# Designing a minibinder for a Flavobacterium T9SS sorting domain

The target is a T9SS type A sorting domain-containing protein from Flavobacterium.

Target sequence: MAALGVQDFEFSNYFNVYPNPVHDVLTISAKETIEISSISIYNTIGQLVMVIPNAKNIKTVDVSGLAPGNYFIKTHTDKGTANTKFIKN

Starting binder sequence: SEEERRRRGEEVYRALRARLEEMRARLEEAAKTPDPEIRFRLMLLFDALEVQIETMYNYFVKGEGSEEQGRRALELMRKDFRAAERLLEALQ

Backbone model:
Amino acid sequence: MAALGVQDFEFSNYFNVYPNPVHDVLTISAKETIEISSISIYNTIGQLVMVIPNAKNIKTVDVSGLAPGNYFIKTHTDKGTANTKFIKN
Amino acid sequence: SEEERRRRGEEVYRALRARLEEMRARLEEAAKTPDPEIRFRLMLLFDALEVQIETMYNYFVKGEGSEEQGRRALELMRKDFRAAERLLEALQ
């Protein structure tokens, strides 16, 4: 059974999510060899607040509709799921 | 007592993690399903449960967050476990 924190650390090397904090538009940068299939965003209690079910070639996510606060963004790929936190202002 | 609550929280956390792991295994063992949309819905539910379980841990064990946040996460967790169970049964 793999530890969740270890996988997140390794996989985060392939992703950059910025700016953090963000006002309106979040940029997701992945290494060329990783294909993003979907993106999901959860608030701090685990409520799904946004989903992009077909995120092939997505580079930006419009988060202007989210309330200020802390969020988890999960990026699903052919190589696994990346988990990243961001602060919405 | 506070220590008793923390100890109970650790036990609950461990049980919830085990339940989620068992559900993930059931999805892998049912890999014969042809419907990618159901698989996607299960992955979203598992992701939500991960966050909800961690929020419960933060409240009950670490003392971080509020009682309201813990209660809300518990309500969502019950709903999402039920939804995941129904989908897994439909794949069998």
């Amino acid at each position: 059974m793999a530890a969740l924190g270890v996988q997140d650390f390794e996989f985060s090397n392939y992703f950059n999510v910025y700016p953090n904090p963000v006002h309106d538009v979040l940029t997701i940068s992945a290494k060329e060899t990783i294909e993003i299939s979907s993106i999901s965003i959860y608030n701090t209690i685990g409520q799904l607040v946004m989903v992009i079910p077909n995120a092939k070639n997505i580079k930006t996510v419009d988060v202007s509709g989210l309330a200020p606060g802390n969020y988890f963004i999960k990026t699903h790929t052919d190589k696994g799921t990346a988990n990243t936190k961001f602060i919405k202002n | 007592s506070e220590e008793e609550r923390r100890r109970r929280g650790e036990e609950v956390y461990r049980a919830l993690r085990a339940r989620l792991e068992e559900m993930r295994a059931r999805l892998e063992e049912a890999a014969k399903t042809p419907d990618p949309e159901i698989r996607f819905r299960l992955m979203l539910l598992f992701d939500a449960l991960e966050v909800q379980i961690e929020t419960m841990y933060n409240y009950f064990v670490k003392g971080e967050g509020s009682e309201e946040q813990g209660r809300r996460a518990l309500e969502l967790m019950r709903k999402d476990f039920r939804a995941a169970e129904r989908l897994l049964e439909a794949l069998q």

All structures and binding outcomes here are computed by a prediction model rather than measured.

## Helix 2 and the target's strands

Problem: What does L44->F, in the binder's second helix, do to the starting design?

Solution: Predicted affinity decreases sharply. In the parent, L44 lies against target V51 and makes a backbone hydrogen bond with target Y42. The variant cannot be placed reliably on the target, perhaps because a rigid aromatic ring fits poorly in leucine's space.

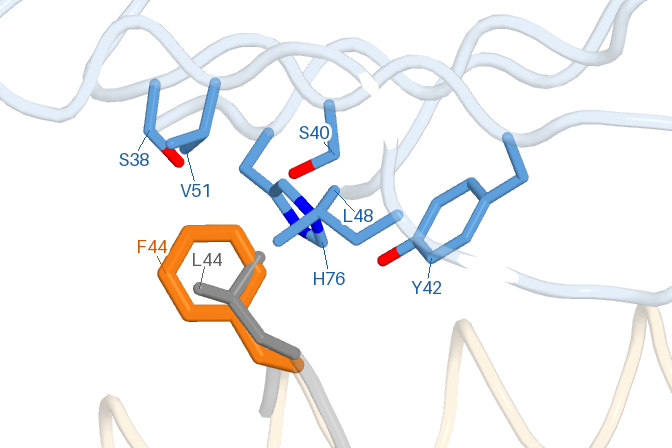
L44->F near target Y42, L48 and V51, with the old side chain gray, the new one orange and target residues blue. Each close-up shows one of several predicted models, with close polar atoms joined by dashes; a bond that most other predictions lack is treated as absent in the text.

Problem: How does the flexible side chain introduced by L44->M fare?

Solution: Again there is a large decrease in predicted affinity, and the binding mode is uncertain. Methionine is hydrophobic and close to leucine in size, so the site beside target Y42 and V51 seems to favor leucine's branched shape in particular.

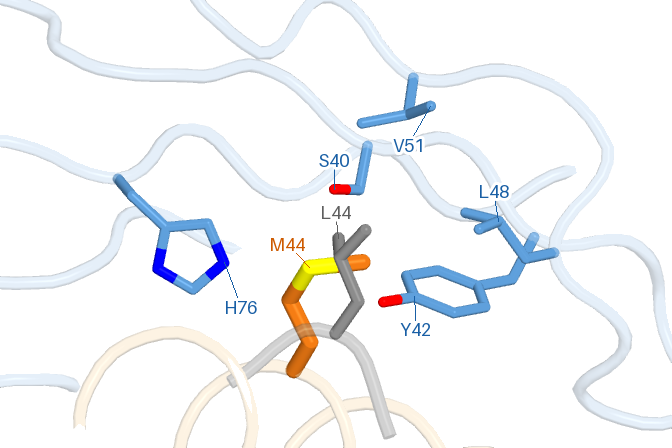
L44->M beside target Y42, L48 and V51.

Problem: What follows from F46->L, further along the same helix?

Solution: Predicted affinity increases, and this variant becomes the parent. Neither side chain touches the target consistently, but binder E50 gains a salt bridge to target K74, and binder V51 now rests on target Y42. The smaller residue may act indirectly, by letting the helix settle differently.

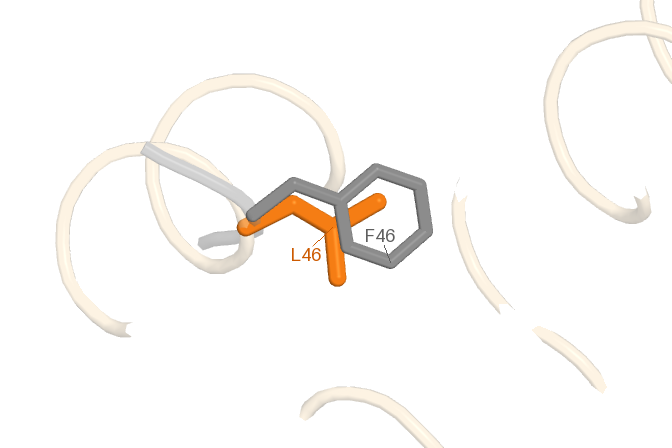
F46->L, with no target residue near enough to draw.

Problem: What happens when the binder takes F40->I/L44->Q?

Solution: Predicted affinity decreases steeply, and the parent stays. Its F40 spreads over target S38, V51 and P53, while L44 sits at target Y42. The variant has no dependable docked position. Shrinking one hydrophobic side chain and making its neighbor polar could both hurt, and this step cannot separate them.

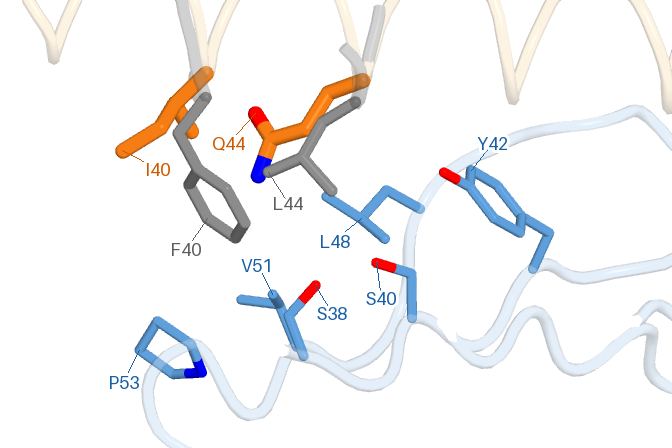
F40->I/L44->Q among target S38, Y42, V51 and P53.

## The flanks of the site and the target's I45 loop

Problem: What is the effect of M43->E/A73->S, in binder helices 2 and 3?

Solution: The pair decreases predicted affinity and is dropped. E43 leans on target H76 as methionine did, while S73 keeps alanine's contact with target I45 and adds a hydrogen bond to its backbone. The contacts do not explain the decrease, though stripping water from two new polar groups may cost more than one bond repays.

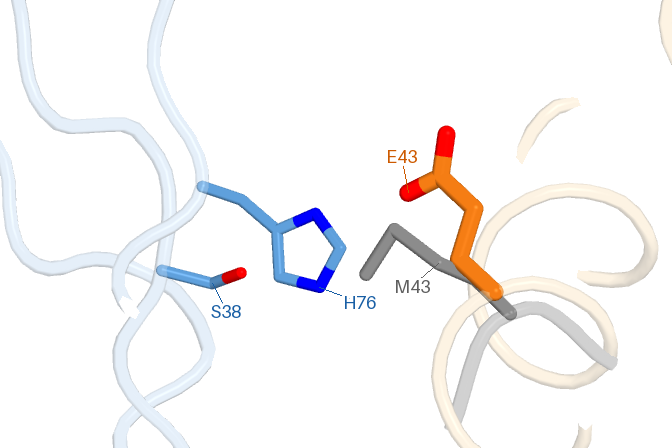
M43->E near target S38 and H76.

Problem: How does E37->A/L76->R compare with the parent?

Solution: Predicted affinity increases, and both changes carry forward. Binder position 37 makes no lasting target contact either way. L76 touched only target Q47, whereas R76 reaches I45 too. Binder T55 also settles against target T44, while binder A73 leaves I45. Arginine's long stem and polar tip plausibly suit this partly hydrophobic loop, but neither change is tested alone.

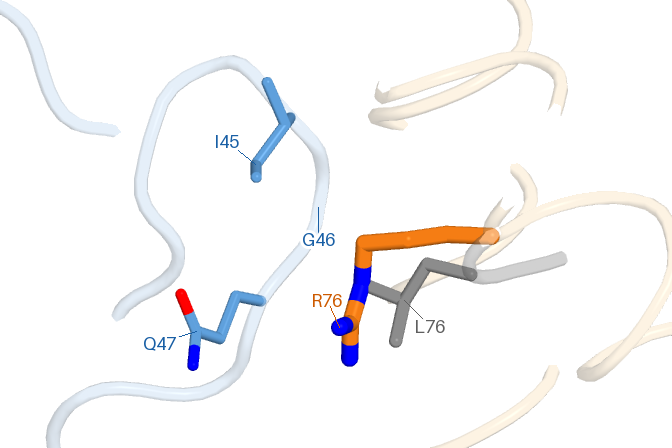
L76->R beside target I45, G46 and Q47.

## The center of the site

Problem: Where does V51->N/Q69->S leave the binder?

Solution: It suffers a large decrease in predicted affinity. In the parent, binder V51 nestles among target Y42, G46 and F72, and binder Q69 hydrogen-bonds to target T44 and touches I45. No trustworthy complex emerges for the variant. Asparagine may be too polar for the aromatic patch, or serine too short to reach the loop, or both.

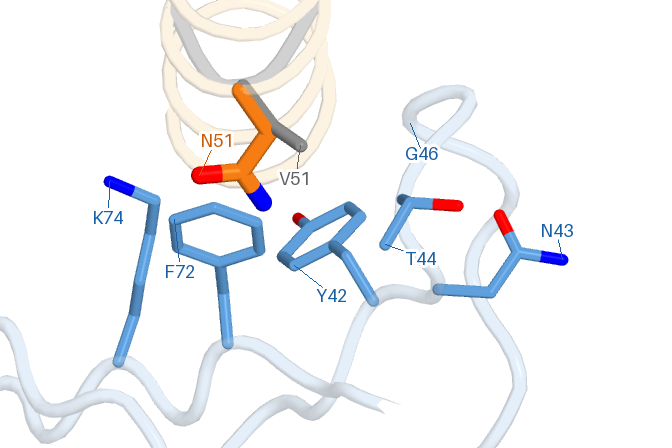
V51->N laid onto the parent's pose, near target Y42, G46 and F72.

Problem: What comes of A48->G/T55->V, both in binder helix 2?

Solution: Predicted affinity decreases greatly. A48 rested on target Y42, but glycine only grazes Y42 and G46. T55 lay against target T44 and hydrogen-bonded to its backbone, while valine, which has no hydroxyl, hardly meets it. Either loss could matter, as could glycine's tendency to loosen a helix.

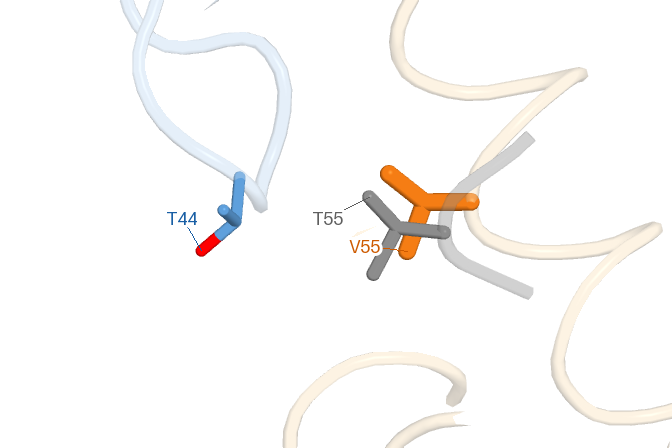
T55->V next to target T44.

Problem: What does exchanging an acid for an aromatic ring, D47->F, do to the binder?

Solution: The result is a steep decrease in predicted affinity. D47 fits against target Y42 and K74 and hydrogen-bonds to H76. With phenylalanine the binder's placement becomes uncertain. The ring cannot make that bond and probably crowds a spot suited to a small acid beside a lysine.

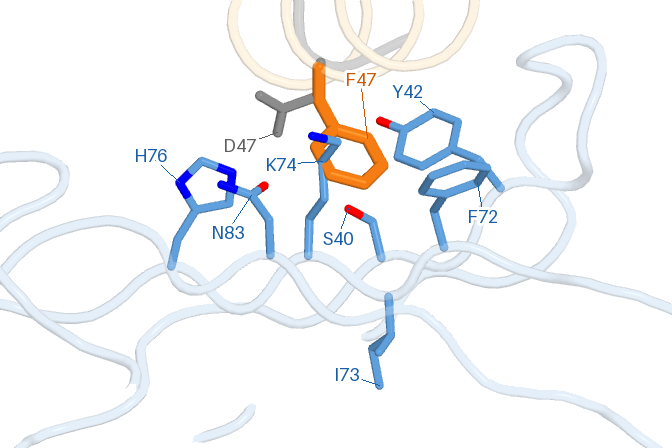
D47->F laid onto the parent's pose, near target Y42, K74 and H76.

## The two ends of the interface

Problem: How does A31->S/F40->L perform, with one change in a binder loop and one in helix 2?

Solution: Predicted affinity decreases by a wide margin. Position 31 stays clear of the target. F40 covered target S38, V51 and P53, but leucine merely brushes P53, and binder T55 loses its packing against target T44. The loss of the broad ring is the likelier cause, although the changes are not separated.

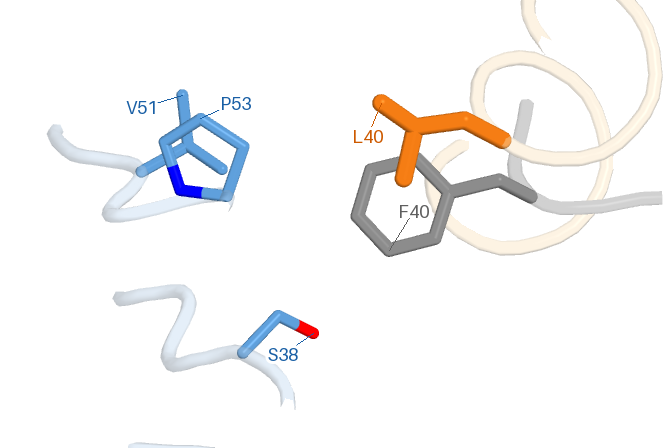
F40->L near target S38, V51 and P53.

Problem: What is the outcome of Q69->E/R72->L in binder helix 3?

Solution: Predicted affinity increases, making this the new parent. E69 keeps glutamine's hydrogen bond to target T44 and now lies against T44 instead of I45. L72 takes over arginine's contact with target I45, while binder Q52 loses a hydrogen bond to the backbone of target G46. Leucine is a natural partner for isoleucine, and glutamate a good acceptor for a threonine hydroxyl, so either may contribute.

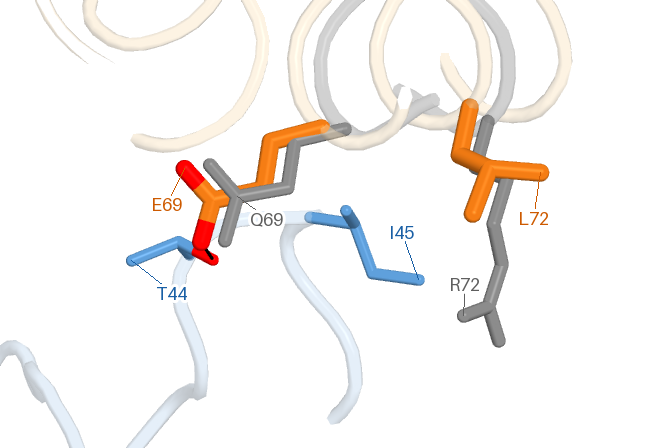
Q69->E/R72->L beside target T44 and I45.

## Around target Y42 and K74

Problem: What does L44->Q do as the binder's only change?

Solution: It decreases predicted affinity. The backbone hydrogen bond to target Y42 goes, and glutamine only skims target Y42 and L48. Binder F40 also loses all three of its partners, which new contacts from binder A48 to target G46 and binder E54 to target F72 do not offset. Leucine appears to help seat this end of the helix.

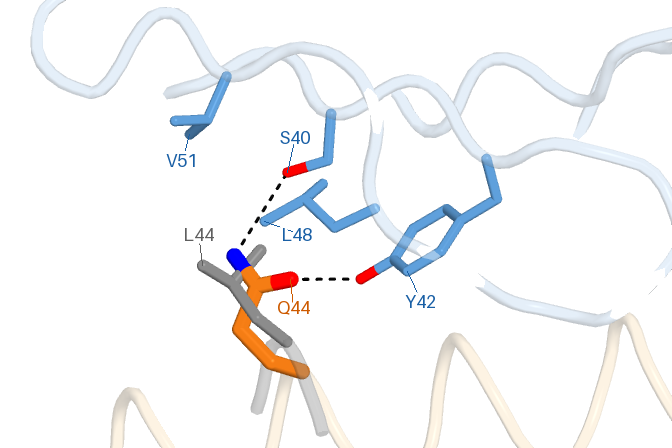
L44->Q near target Y42, L48 and V51.

Problem: How does the binder respond to E29->A/E50->D?

Solution: Predicted affinity is essentially unchanged, so the parent stays. Position 29, in helix 1, has no regular target partner, and D50 preserves the salt bridge to target K74. Binder Q52 regains its bond to the backbone of target G46, and binder R24 no longer sits near the like-charged K74, but these shifts bring no clear benefit.

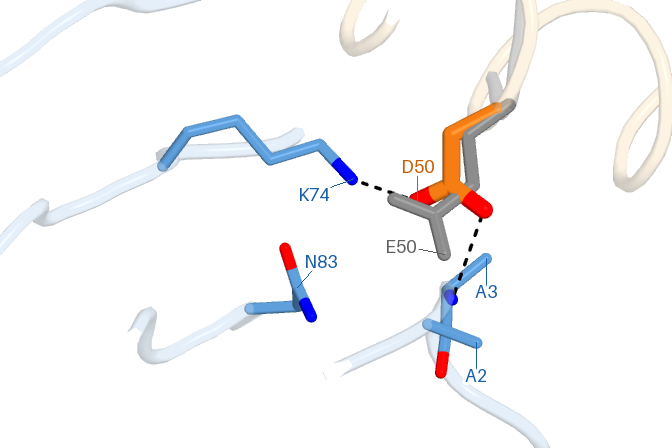
E50->D near target K74 and N83.

Problem: What results from M43->H/V51->S in binder helix 2?

Solution: Predicted affinity decreases heavily, with no reliable binding mode. The parent's M43 lies on target H76, and its V51 on target Y42, G46 and F72. Both polar replacements for binder V51 have now accompanied large decreases, suggesting a need for hydrophobic contact, though each came with a second change.

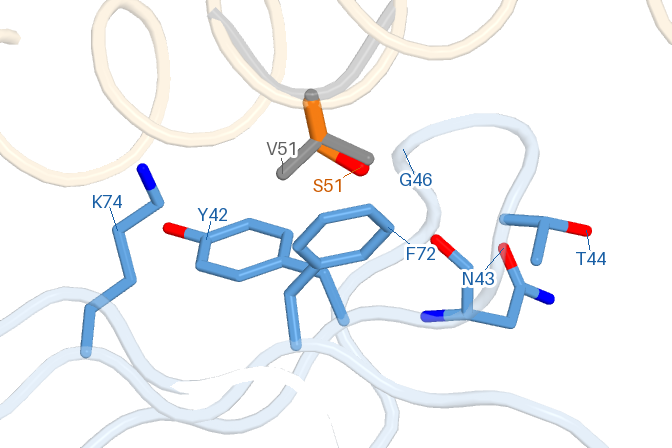
V51->S laid onto the parent's pose, near target Y42, G46 and F72.

Problem: What if the binder's E50->D has a different companion, in A15->R/E50->D?

Solution: Predicted affinity holds level, and the pair is not kept. Position 15, in helix 1, stays away from the target. D50 again pairs with target K74, and binder E54 picks up a contact with target F72. Either acid seems able to serve the lysine.

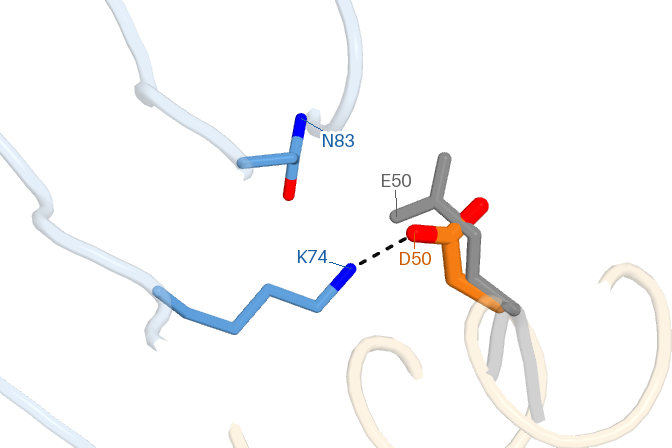
E50->D beside target K74 and N83.

## Along helix 3

Problem: Does removing a positive charge from the binder with K79->A matter?

Solution: Predicted affinity stays about the same, and the parent is retained. Neither lysine nor alanine engages the target steadily, which fits the lack of effect.

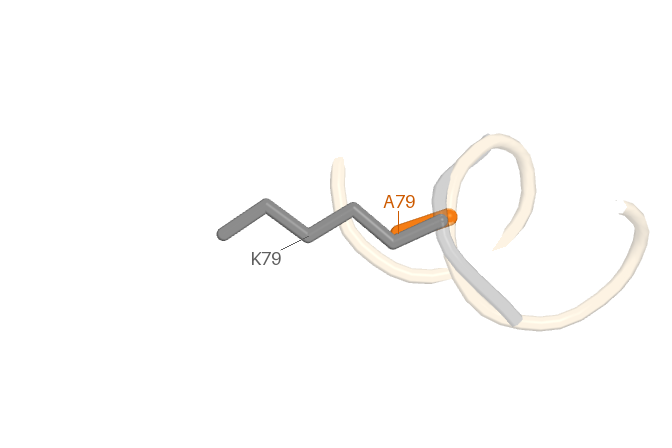
K79->A, with no target residue within drawing range.

Problem: What about the binder pair K79->A/R82->E?

Solution: Predicted affinity decreases sharply, and the docking becomes uncertain. Since K79->A was neutral by itself, the evidence points to R82->E, alone or in combination. R82 has no steady target partner, so contacts offer no explanation. The charge reversal might disturb the binder's fold or its overall electrostatics.

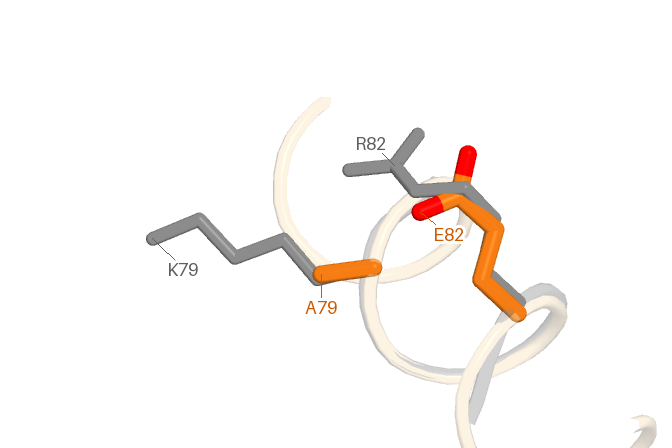
K79->A/R82->E laid onto the parent's pose, with no target residue close enough to draw.

Problem: How does L44->Q/A73->F, spanning binder helices 2 and 3, turn out?

Solution: There is a large decrease in predicted affinity, and the variant finds no convincing position. In the parent, L44 makes its backbone bond to target Y42, and A73 is only just in reach of target I45. L44->Q alone cost less, so the ring at 73 probably adds harm, perhaps through crowding.

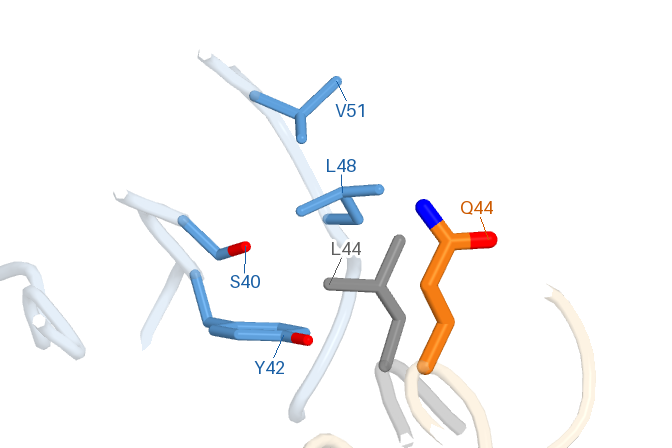
L44->Q near target Y42, L48 and V51.

## What the target wants

The best design overall carries E37->A/F46->L/Q69->E/R72->L/L76->R. Its predicted affinity is far above that of the starting design, and its interface is modelled with confidence.

Final binder sequence: SEEERRRRGEEVYRALRARLEEMRARLEEAAKTPDPAIRFRLMLLLDALEVQIETMYNYFVKGEGSEEEGRLALERMRKDFRAAERLLEALQ

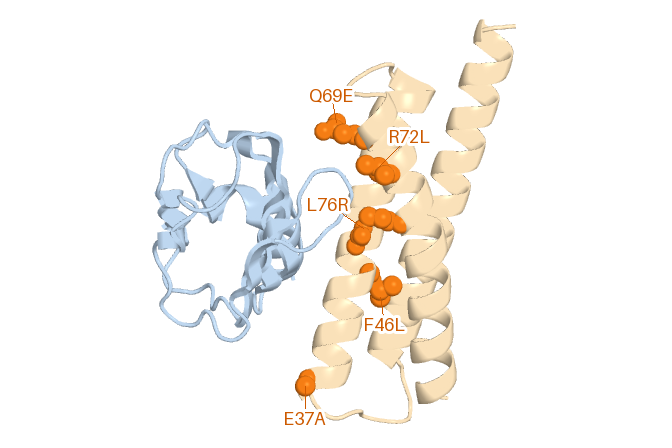
The final complex, with the target pale blue, the binder pale orange and side chains that differ from the start as orange spheres.

The predictions favor a closely fitted helix 2 across the target's strands. On the binder, that means a broad aromatic F40 over target S38, V51 and P53, leucine at 44 beside target Y42, a small A48 on Y42, and a hydrophobic V51 between target Y42, G46 and F72. They also favor a small acid at 47 against target K74 and H76, with either acid at 50 to pair with K74. Behind these contacts, leucine is preferred to phenylalanine at 46.

At the target's T44 to Q47 loop, the favored design mixes hydrogen bonds with hydrophobic cover. Binder T55 and E69 bond to target T44, binder Q52 and R76 bond to the backbone of target I45, and binder L72 and R76 lie against I45.

The predictions argue most directly against replacing binder L44, even with methionine, and against a ring at 47. With less certainty, because the changes came in pairs, they disfavor smaller side chains at 40, polar ones at 43 or 51, glycine at 48, losing the hydroxyl at 55, replacing A73 and reversing the charge at 82.